The starting design was an antibody Fv modelled against a putative transcriptional regulator from Halobacteroidaceae.

Target sequence: MKEKIEDTVPLLKALADERRLQIINLLSCGKMCVCDLTDNLEISQPNMSHHLKVLKNAGLIKATKRGKWVDYELDNERIKELQKNLDFMVTKQPHQPDLEKSNC

Starting design: VH: QVQLVQSGAEVKKPGSSVKVSCKASGGSFDKSDFSWVRQAPGQGLEYLGWIVPADGSTKYNEKFKGRVTITADKSTSTAYMELSSLRSEDTAVYYCARNIQTPRRKPSEDYWGQGTMVTVSS VL: DVVMTQSPLSLPVTLGQPASISCRSSQSLVDKDGINQLYWFQQRPGQSPRRLIYKASNRDSGVPDRFSGSGSGTDFTLKISRVEAEDVGVYYCMQAIQEIETFGQGTKLEIK

Predicted starting complex, target first:
């Protein structure tokens, strides 16, 4: 439990921004360069670079070189891991201590 | 029409610097990368480096490490190359080249400026 | 650095005859997607270079079909099926597998 919480907090912090969620949603359609993202979002180039850096540093997206250009895509394994960790945290686990009835 | 117009010829003394401009008209500046290539008299082509203005990334040929700076100004649609600590062997025609990203299945579009003669002599 | 070696360096050709230019790289030019990052450029006398062939074998827009590129890995060829007077100039191969591209030495095509 403690390890799953520690692994999850950086991911949630990276996603806690409207523009970064919009970037994630666009990348669900496939690989995109900065030019593709700015065509679909009204975000300045410095601001876009910041958001991509935050998402990349958290491991939610990957950057792949295509010549001089960089394409971004979702890290689907990392996304699935986040989903599993959240599910684990909110699902009653075997061997968890029962709460006293007076505390409910 | 896409055009690349470079600044005029320059004569420089050894040890000085030169800054060549490349004004782009037409096409999307945000979908472009800019490269600088030089050609010494009677010689082949030599790559200096490039810039992707959309994300600000640059890369330089290690041969010119520390002497080449490539920049871009979106507001004027102009790319620049500055070469410092000039030597006589830097005498060459300097070309800017532009590659414009295109929609899927189309090749990128390749454009070149007219070249800028830089002569380094004492 | 990837070294690009062209041959021949001088190519006199009779009008209407075929021409062939070889380009060899010191390393494979196949990228992670299986694509050959090899390009051919033409520089006519007194002009700027012009891209003819991208990704080893694809003609650029407006390039006559008498030009063709072939090869894979480390060995590439540019062919002109019937040389015309306008084909005079210097031809360069260029690798784009590394972040900094390198050119071959150039092949000067002349009419005999």
């Amino acid at each position: 439990m403690k390890e799953k919480i520690e692994d999850t907090v950086p991911l949630l912090k990276a996603l806690a921004d409207e523009r970064r969620l919009q970037i994630i949603n666009l990348l669900s359609c496939g690989k995109m360069c900065v030019c593709d993202l700015t065509d679909n979002l009204e975000i300045s180039q410095p601001n876009m670079s910041h958001h991509l850096k935050v998402l990349k540093n958290a491991g939610l997206i990957k950057a792949t070189k295509r010549g001089k250009w960089v394409d971004y895509e979702l890290d689907n394994e990392r996304i699935k891991e986040l989903q599993k960790n959240l599910d684990f945290m909110v699902t009653k686990q075997p061997h968890q201590p029962d709460l006293e009835k007076s505390n409910c | 029409q896409v055009q690349l117009v470079q600044s005029g010829a320059e004569v420089k003394k050894p040890g000085s610097s030169v800054k060549v401009s490349c004004k782009a008209s037409g096409g999307s500046f945000d979908k472009s990368d800019f490269s600088w290539v030089r050609q010494a008299p009677g010689q082949g082509l030599e790559y200096l480096g490039w810039i992707v203005p959309a994300d600000g990334s640059t890369k330089y040929n290690e041969k010119f490490k520390g002497r080449v700076t490539i920049t871009a100004d979106k507001s004027t649609s102009t790319a620049y190359m500055e070469l410092s600590s000039l030597r006589s062997e830097d005498t060459a025609v300097y070309y800017c080249a532009r590659n414009i990203q295109t929609p899927r299945r189309k090749p990128s579009e390749d454009y070149w400026g007219q070249g800028t003669m830089v002569t380094v002599s004492s | 650095d990837v070294v690009m070696t062209q041959s021949p360096l001088s190519l006199p050709v009779t009008l209407g005859q075929p021409a062939s230019i070889s380009c060899r790289s010191s390393q494979s030019l196949v990228d992670k997607d299986g694509i050959n990052q090899l390009y051919w450029f033409q520089q006519r006398p007194g002009q700027s270079p012009r891209r003819l062939i991208y990704k080893a074998s694809n003609r650029d827009s407006g390039v006559p079909d008498r030009f063709s590129g072939s090869g894979s890995g480390t060995d590439f060829t540019l062919k002109i099926s019937r040389v015309e007077a306008e084909d005079v100039g210097v031809y360069y191969c260029m690798q784009a597998i590394q972040e900094i591209e390198t050119f071959g030495q150039g092949t000067k095509l002349e009419i005999k």

Every structure and outcome here reflects a computer prediction of the interface, not a lab measurement. Residues are numbered sequentially along each chain.

The Fv sat around target K68 and W69. Heavy-chain D33 formed a salt bridge with the lysine and a hydrogen bond to the tryptophan, heavy-chain V52 lay against both, and heavy-chain W50 and light-chain E101 also met the lysine. Heavy-chain A54 and Q101 flanked the tryptophan. Farther out, light-chain E99 paired with target K65, and heavy-chain K31 with target D39. Each candidate was built on the best design so far, called the parent.

With heavy-chain K31->R, the predicted grip on the target was tighter than before. The lysine had paired only with target D39, whereas arginine bridged to both D36 and D39 and rested against C35. Its broad guanidinium group probably suited these neighboring acids. Heavy-chain Q101 also gained contact with target C35, and this candidate became the parent.

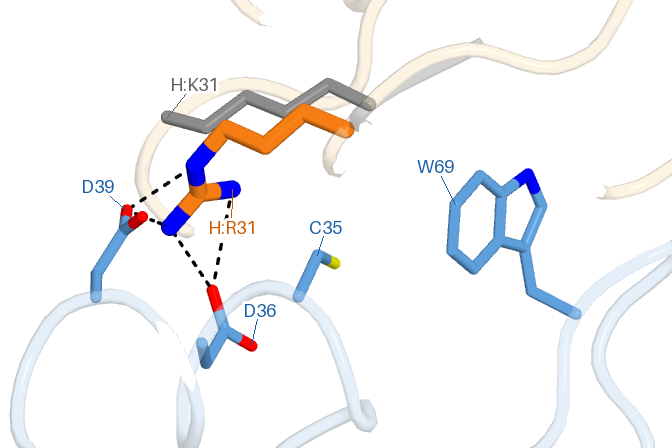
Heavy-chain K31->R with target C35, D36, D39 and W69, showing the old side chain in gray, the new in orange and target residues in blue. These views use one predicted model apiece and draw its polar contacts as dashes; the text goes by what most predictions agree on, which may be fewer bonds.

Heavy-chain V52->L + light-chain E101->D brought a large loss in predicted complex formation. The valine had fitted against target K68 and W69, and the glutamate had paired with K68. The candidate could not be placed reliably on the target. A bulkier leucine may have crowded the site, or a shorter acid may have fallen short of the lysine.

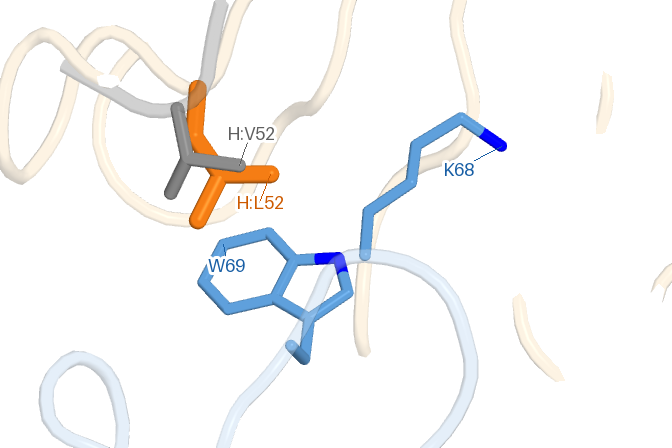
Heavy-chain V52->L with target K68 and W69.

The computed affinity of heavy-chain R104->Q + light-chain E99->Q came out about even with the parent, which was retained. The first change removed a faint contact with target C29. The second traded the salt bridge to target K65 for a light touch on K65 and G67, suggesting that this charge pair contributed little.

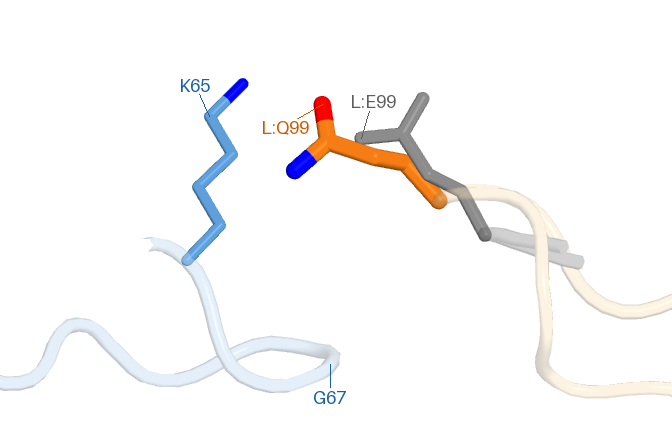
Light-chain E99->Q with target K65 and G67.

With heavy-chain S32->K + A54->G, modelled engagement faded sharply, and no dependable binding arrangement emerged. The serine had grazed target W69 while the alanine leaned on it. A long, charged lysine may not have fitted there, and glycine removed a packing methyl group, but their effects could not be separated.

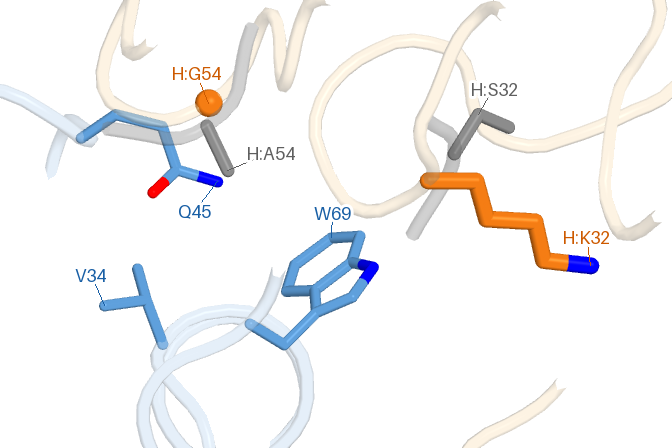
Heavy-chain S32->K + A54->G, overlaid on the parent's pose, with target V34, Q45 and W69.

Heavy-chain R104->G was a non-event for predicted binding and was not kept. The arginine had only brushed target C29, so removing its side chain apparently gave up little.

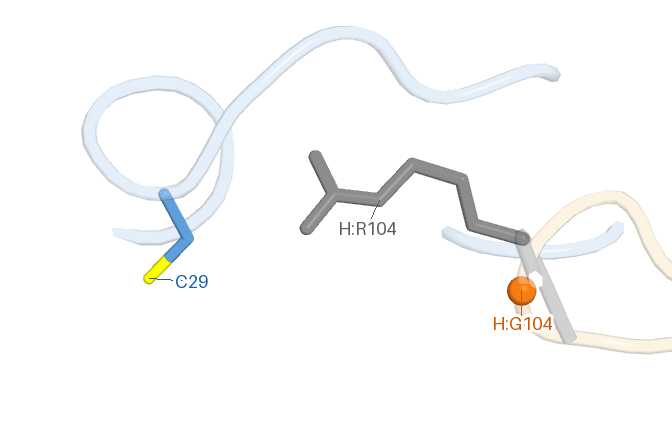
Heavy-chain R104->G with target C29.

Next came heavy-chain D30->N + A54->G, which diminished predicted binding. Asparagine, like the aspartate before it, made only glancing contacts. Glycine lost the alanine's packing against target W69 and merely skimmed Q45, a plausible but unisolated cause. A new salt bridge between light-chain D33 and target K31 did not rescue the candidate.

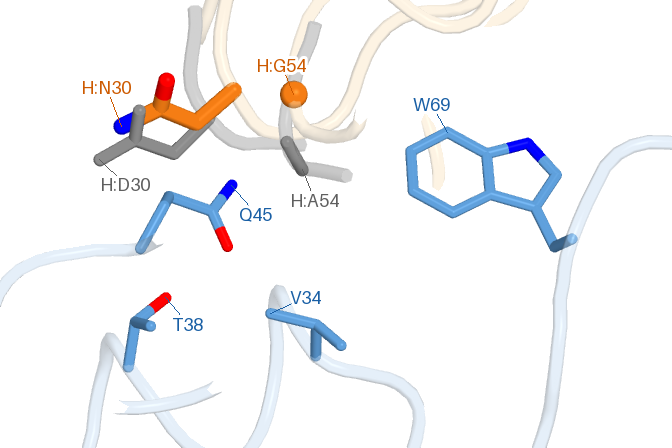
Heavy-chain D30->N + A54->G with target V34, T38, Q45 and W69.

Heavy-chain D30->N + D55->M gave a tighter modelled grip than the parent. The asparagine again stayed at the margin. The aspartate at heavy-chain 55 had made no lasting contact, but methionine settled against target W69 and V70. Covering that nonpolar patch with a flexible, greasy side chain was the likelier explanation, although neither change was tested alone. Both were carried forward.

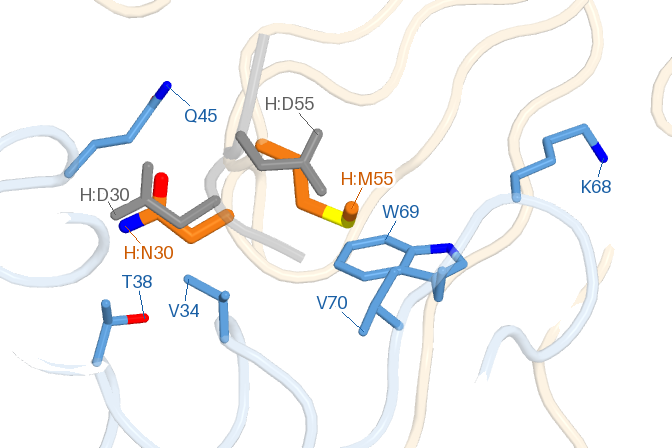
Heavy-chain D30->N + D55->M with target V34, T38, Q45, K68, W69 and V70.

Heavy-chain R105->G made no real difference to predicted complex formation and was set aside. The arginine had formed salt bridges with target D36 and D71 and a hydrogen bond to the backbone of target K31, all of which vanished. It had also sat near target R66, so relief of repulsion may have offset the loss, but the contacts did not settle this.

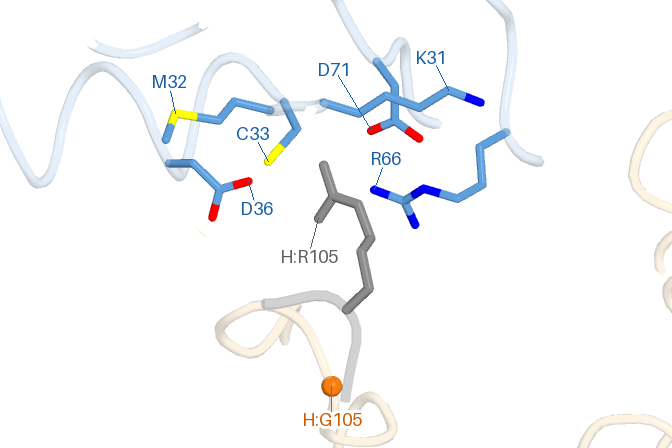
Heavy-chain R105->G with target K31, D36, R66 and D71.

Set against the parent, heavy-chain D33->L came out far behind in computed affinity. Leucine still touched target K68 but lost the salt bridge, along with the packing and hydrogen bond to W69. The damage spread as heavy-chain V52 slipped off target K68 and heavy-chain Q101 off target C35. Leucine resembles aspartate in shape, which pointed to the missing carboxylate as the cause.

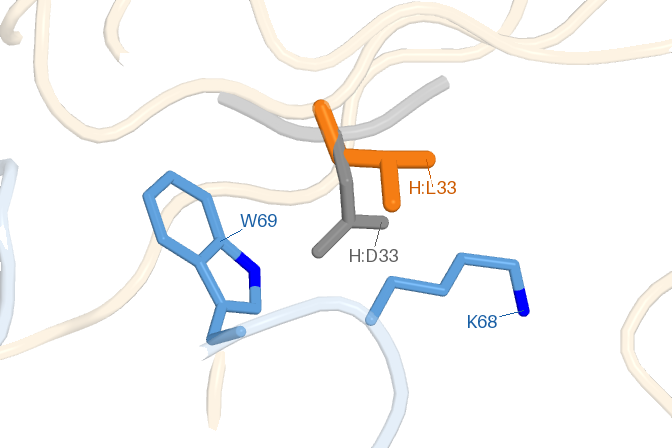
Heavy-chain D33->L with target K68 and W69.

With heavy-chain A54->N, expected engagement remained steady, and the parent stood. In that parent, the alanine only grazed target V34, Q45 and W69. Asparagine lay against W69 and hydrogen-bonded to target T38, but the cost of stripping water from its amide may have cancelled the benefit.

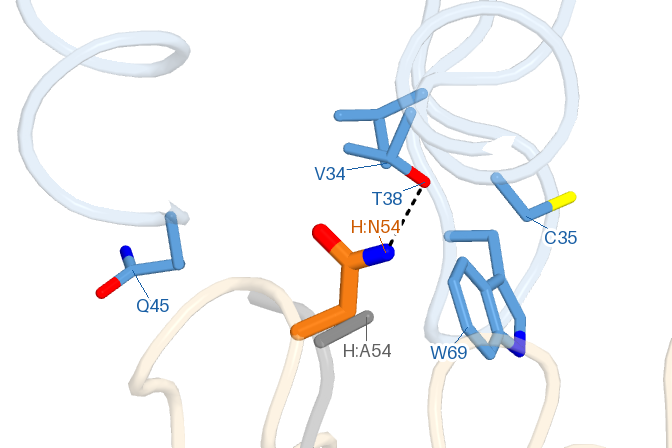
Heavy-chain A54->N with target V34, C35, T38, Q45 and W69.

Heavy-chain G56->K was neutral for predicted binding and went no further. Glycine had been just within reach of target Q45, while lysine found no stable partner and presumably faced solvent.

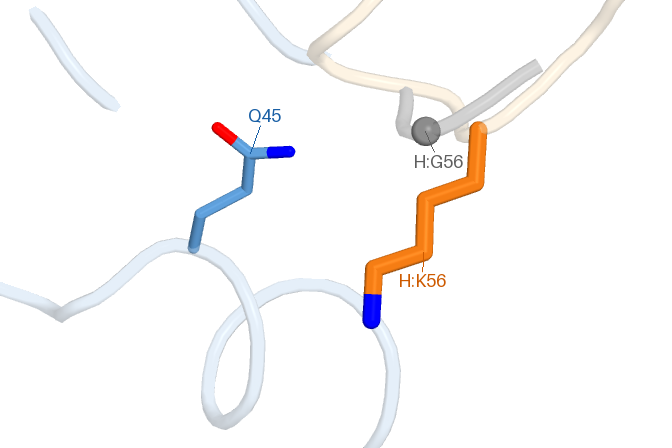
Heavy-chain G56->K with target Q45.

Heavy-chain P103->H left modelled binding essentially unaffected. Proline had skimmed target D36, and histidine skimmed both D36 and D39 without forming a salt bridge. Being near the acids was apparently not enough, and the proline stayed.

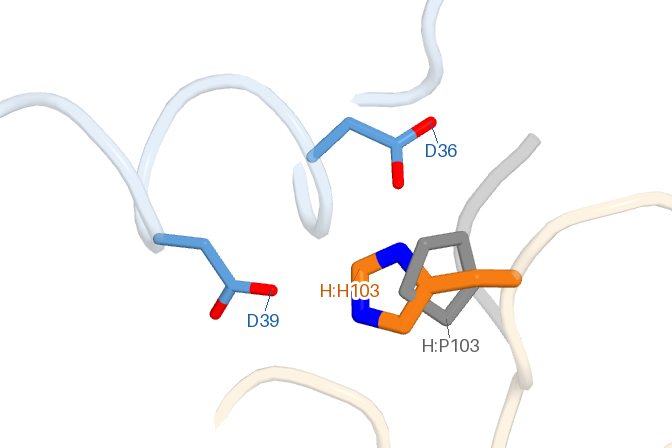
Heavy-chain P103->H with target D36 and D39.

The predicted grip of heavy-chain S32->Y was far looser than the parent's. Where the small serine had sat lightly beside target W69, tyrosine left the Fv without a credible placement. Together with the earlier candidate carrying lysine here, this suggested little room for bulk.

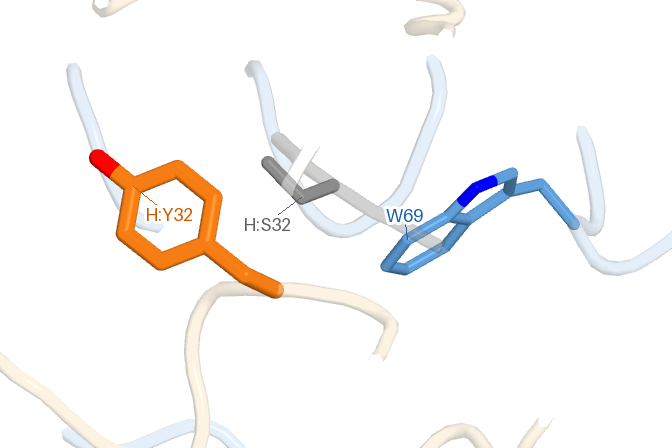
Heavy-chain S32->Y with target W69.

For heavy-chain D33->Y, the computed consequence was a loss in complex formation. Tyrosine preserved the packing against target K68 and W69 but made neither the salt bridge nor the hydrogen bond. As with leucine, surface contact seemed a poor substitute for aspartate's polar interactions.

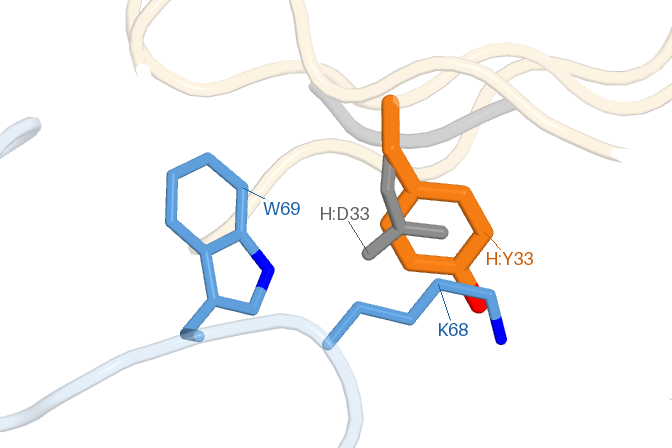
Heavy-chain D33->Y with target K68 and W69.

Heavy-chain G56->Y came out roughly level with the parent in predicted affinity and was not adopted. The ring made fuller contact with target Q45 than glycine had, but covering that polar side chain from this position seemed to be worth little.

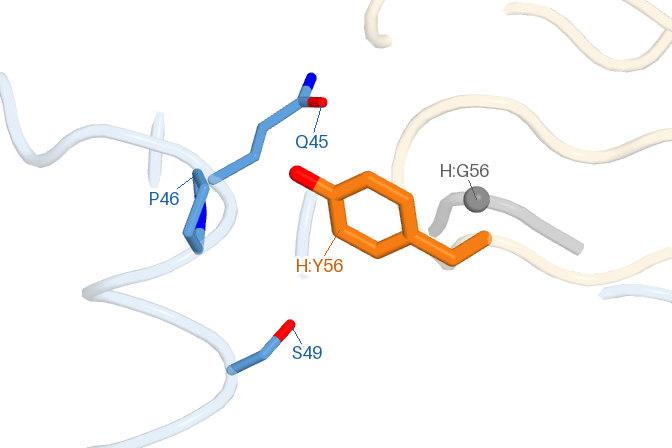
Heavy-chain G56->Y with target Q45, P46 and S49.

With heavy-chain R105->Q, modelled engagement held steady, leaving the parent in place. Like glycine, glutamine gave up the bridges to target D36 and D71 and found nothing lasting in return. Two different replacements thus suggested that this well-connected arginine offered little net benefit.

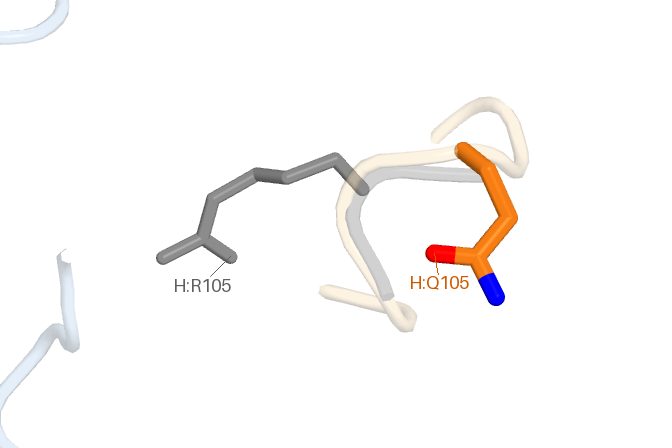
Heavy-chain R105->Q, with the parent overlaid on the candidate's pose and no target residue near enough to draw.

Heavy-chain A54->I was a gain for predicted binding. Alanine's faint contacts with target V34, Q45 and W69 became close packing, and the backbone hydrogen bond to Q45 seen in the starting design returned. A branched hydrocarbon probably filled space that alanine and glycine left empty, without the cost of burying asparagine's amide. The change was kept.

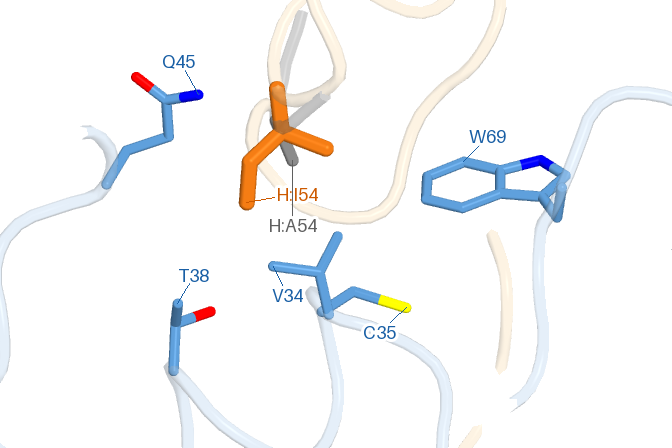
Heavy-chain A54->I with target V34, C35, T38, Q45 and W69.

The best design overall carried heavy-chain D30->N + K31->R + A54->I + D55->M. It was predicted to bind far better than the start, though confidence in its modelled interface was only moderate.

Final design: VH: QVQLVQSGAEVKKPGSSVKVSCKASGGSFNRSDFSWVRQAPGQGLEYLGWIVPIMGSTKYNEKFKGRVTITADKSTSTAYMELSSLRSEDTAVYYCARNIQTPRRKPSEDYWGQGTMVTVSS VL: DVVMTQSPLSLPVTLGQPASISCRSSQSLVDKDGINQLYWFQQRPGQSPRRLIYKASNRDSGVPDRFSGSGSGTDFTLKISRVEAEDVGVYYCMQAIQEIETFGQGTKLEIK

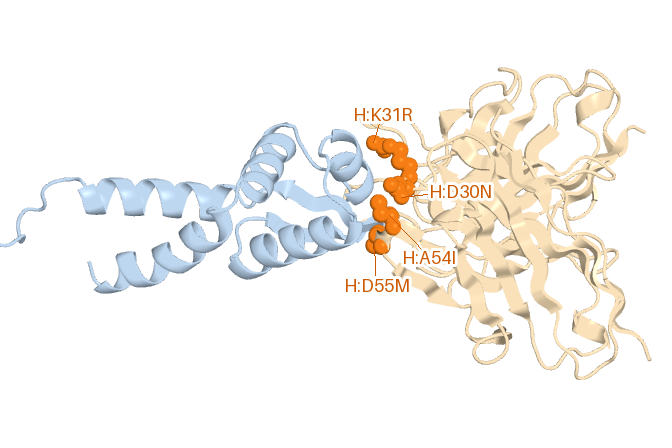
The whole final complex, with the target in pale blue, the binder in pale orange and side chains that differ from the start as orange spheres.

The predictions favored a binder organized around target K68 and W69. Aspartate at heavy-chain 33 served as a polar partner for both, supported by heavy-chain W50, V52 and Q101 and light-chain E101. Around that core, they favored arginine at heavy-chain 31 for target D36 and D39, and a branched nonpolar side chain at heavy-chain 54 for target V34, Q45 and W69. Methionine at heavy-chain 55 probably helped by covering target W69 and V70. Heavy-chain 56, 103, 104 and 105 and light-chain 99 tolerated the changes tried without rewarding them.

The predictions argued most clearly against removing the acid at heavy-chain 33 or adding bulk at heavy-chain 32. On the evidence of paired changes only, they also disfavored glycine at heavy-chain 54, and enlarging heavy-chain V52 while shortening light-chain E101.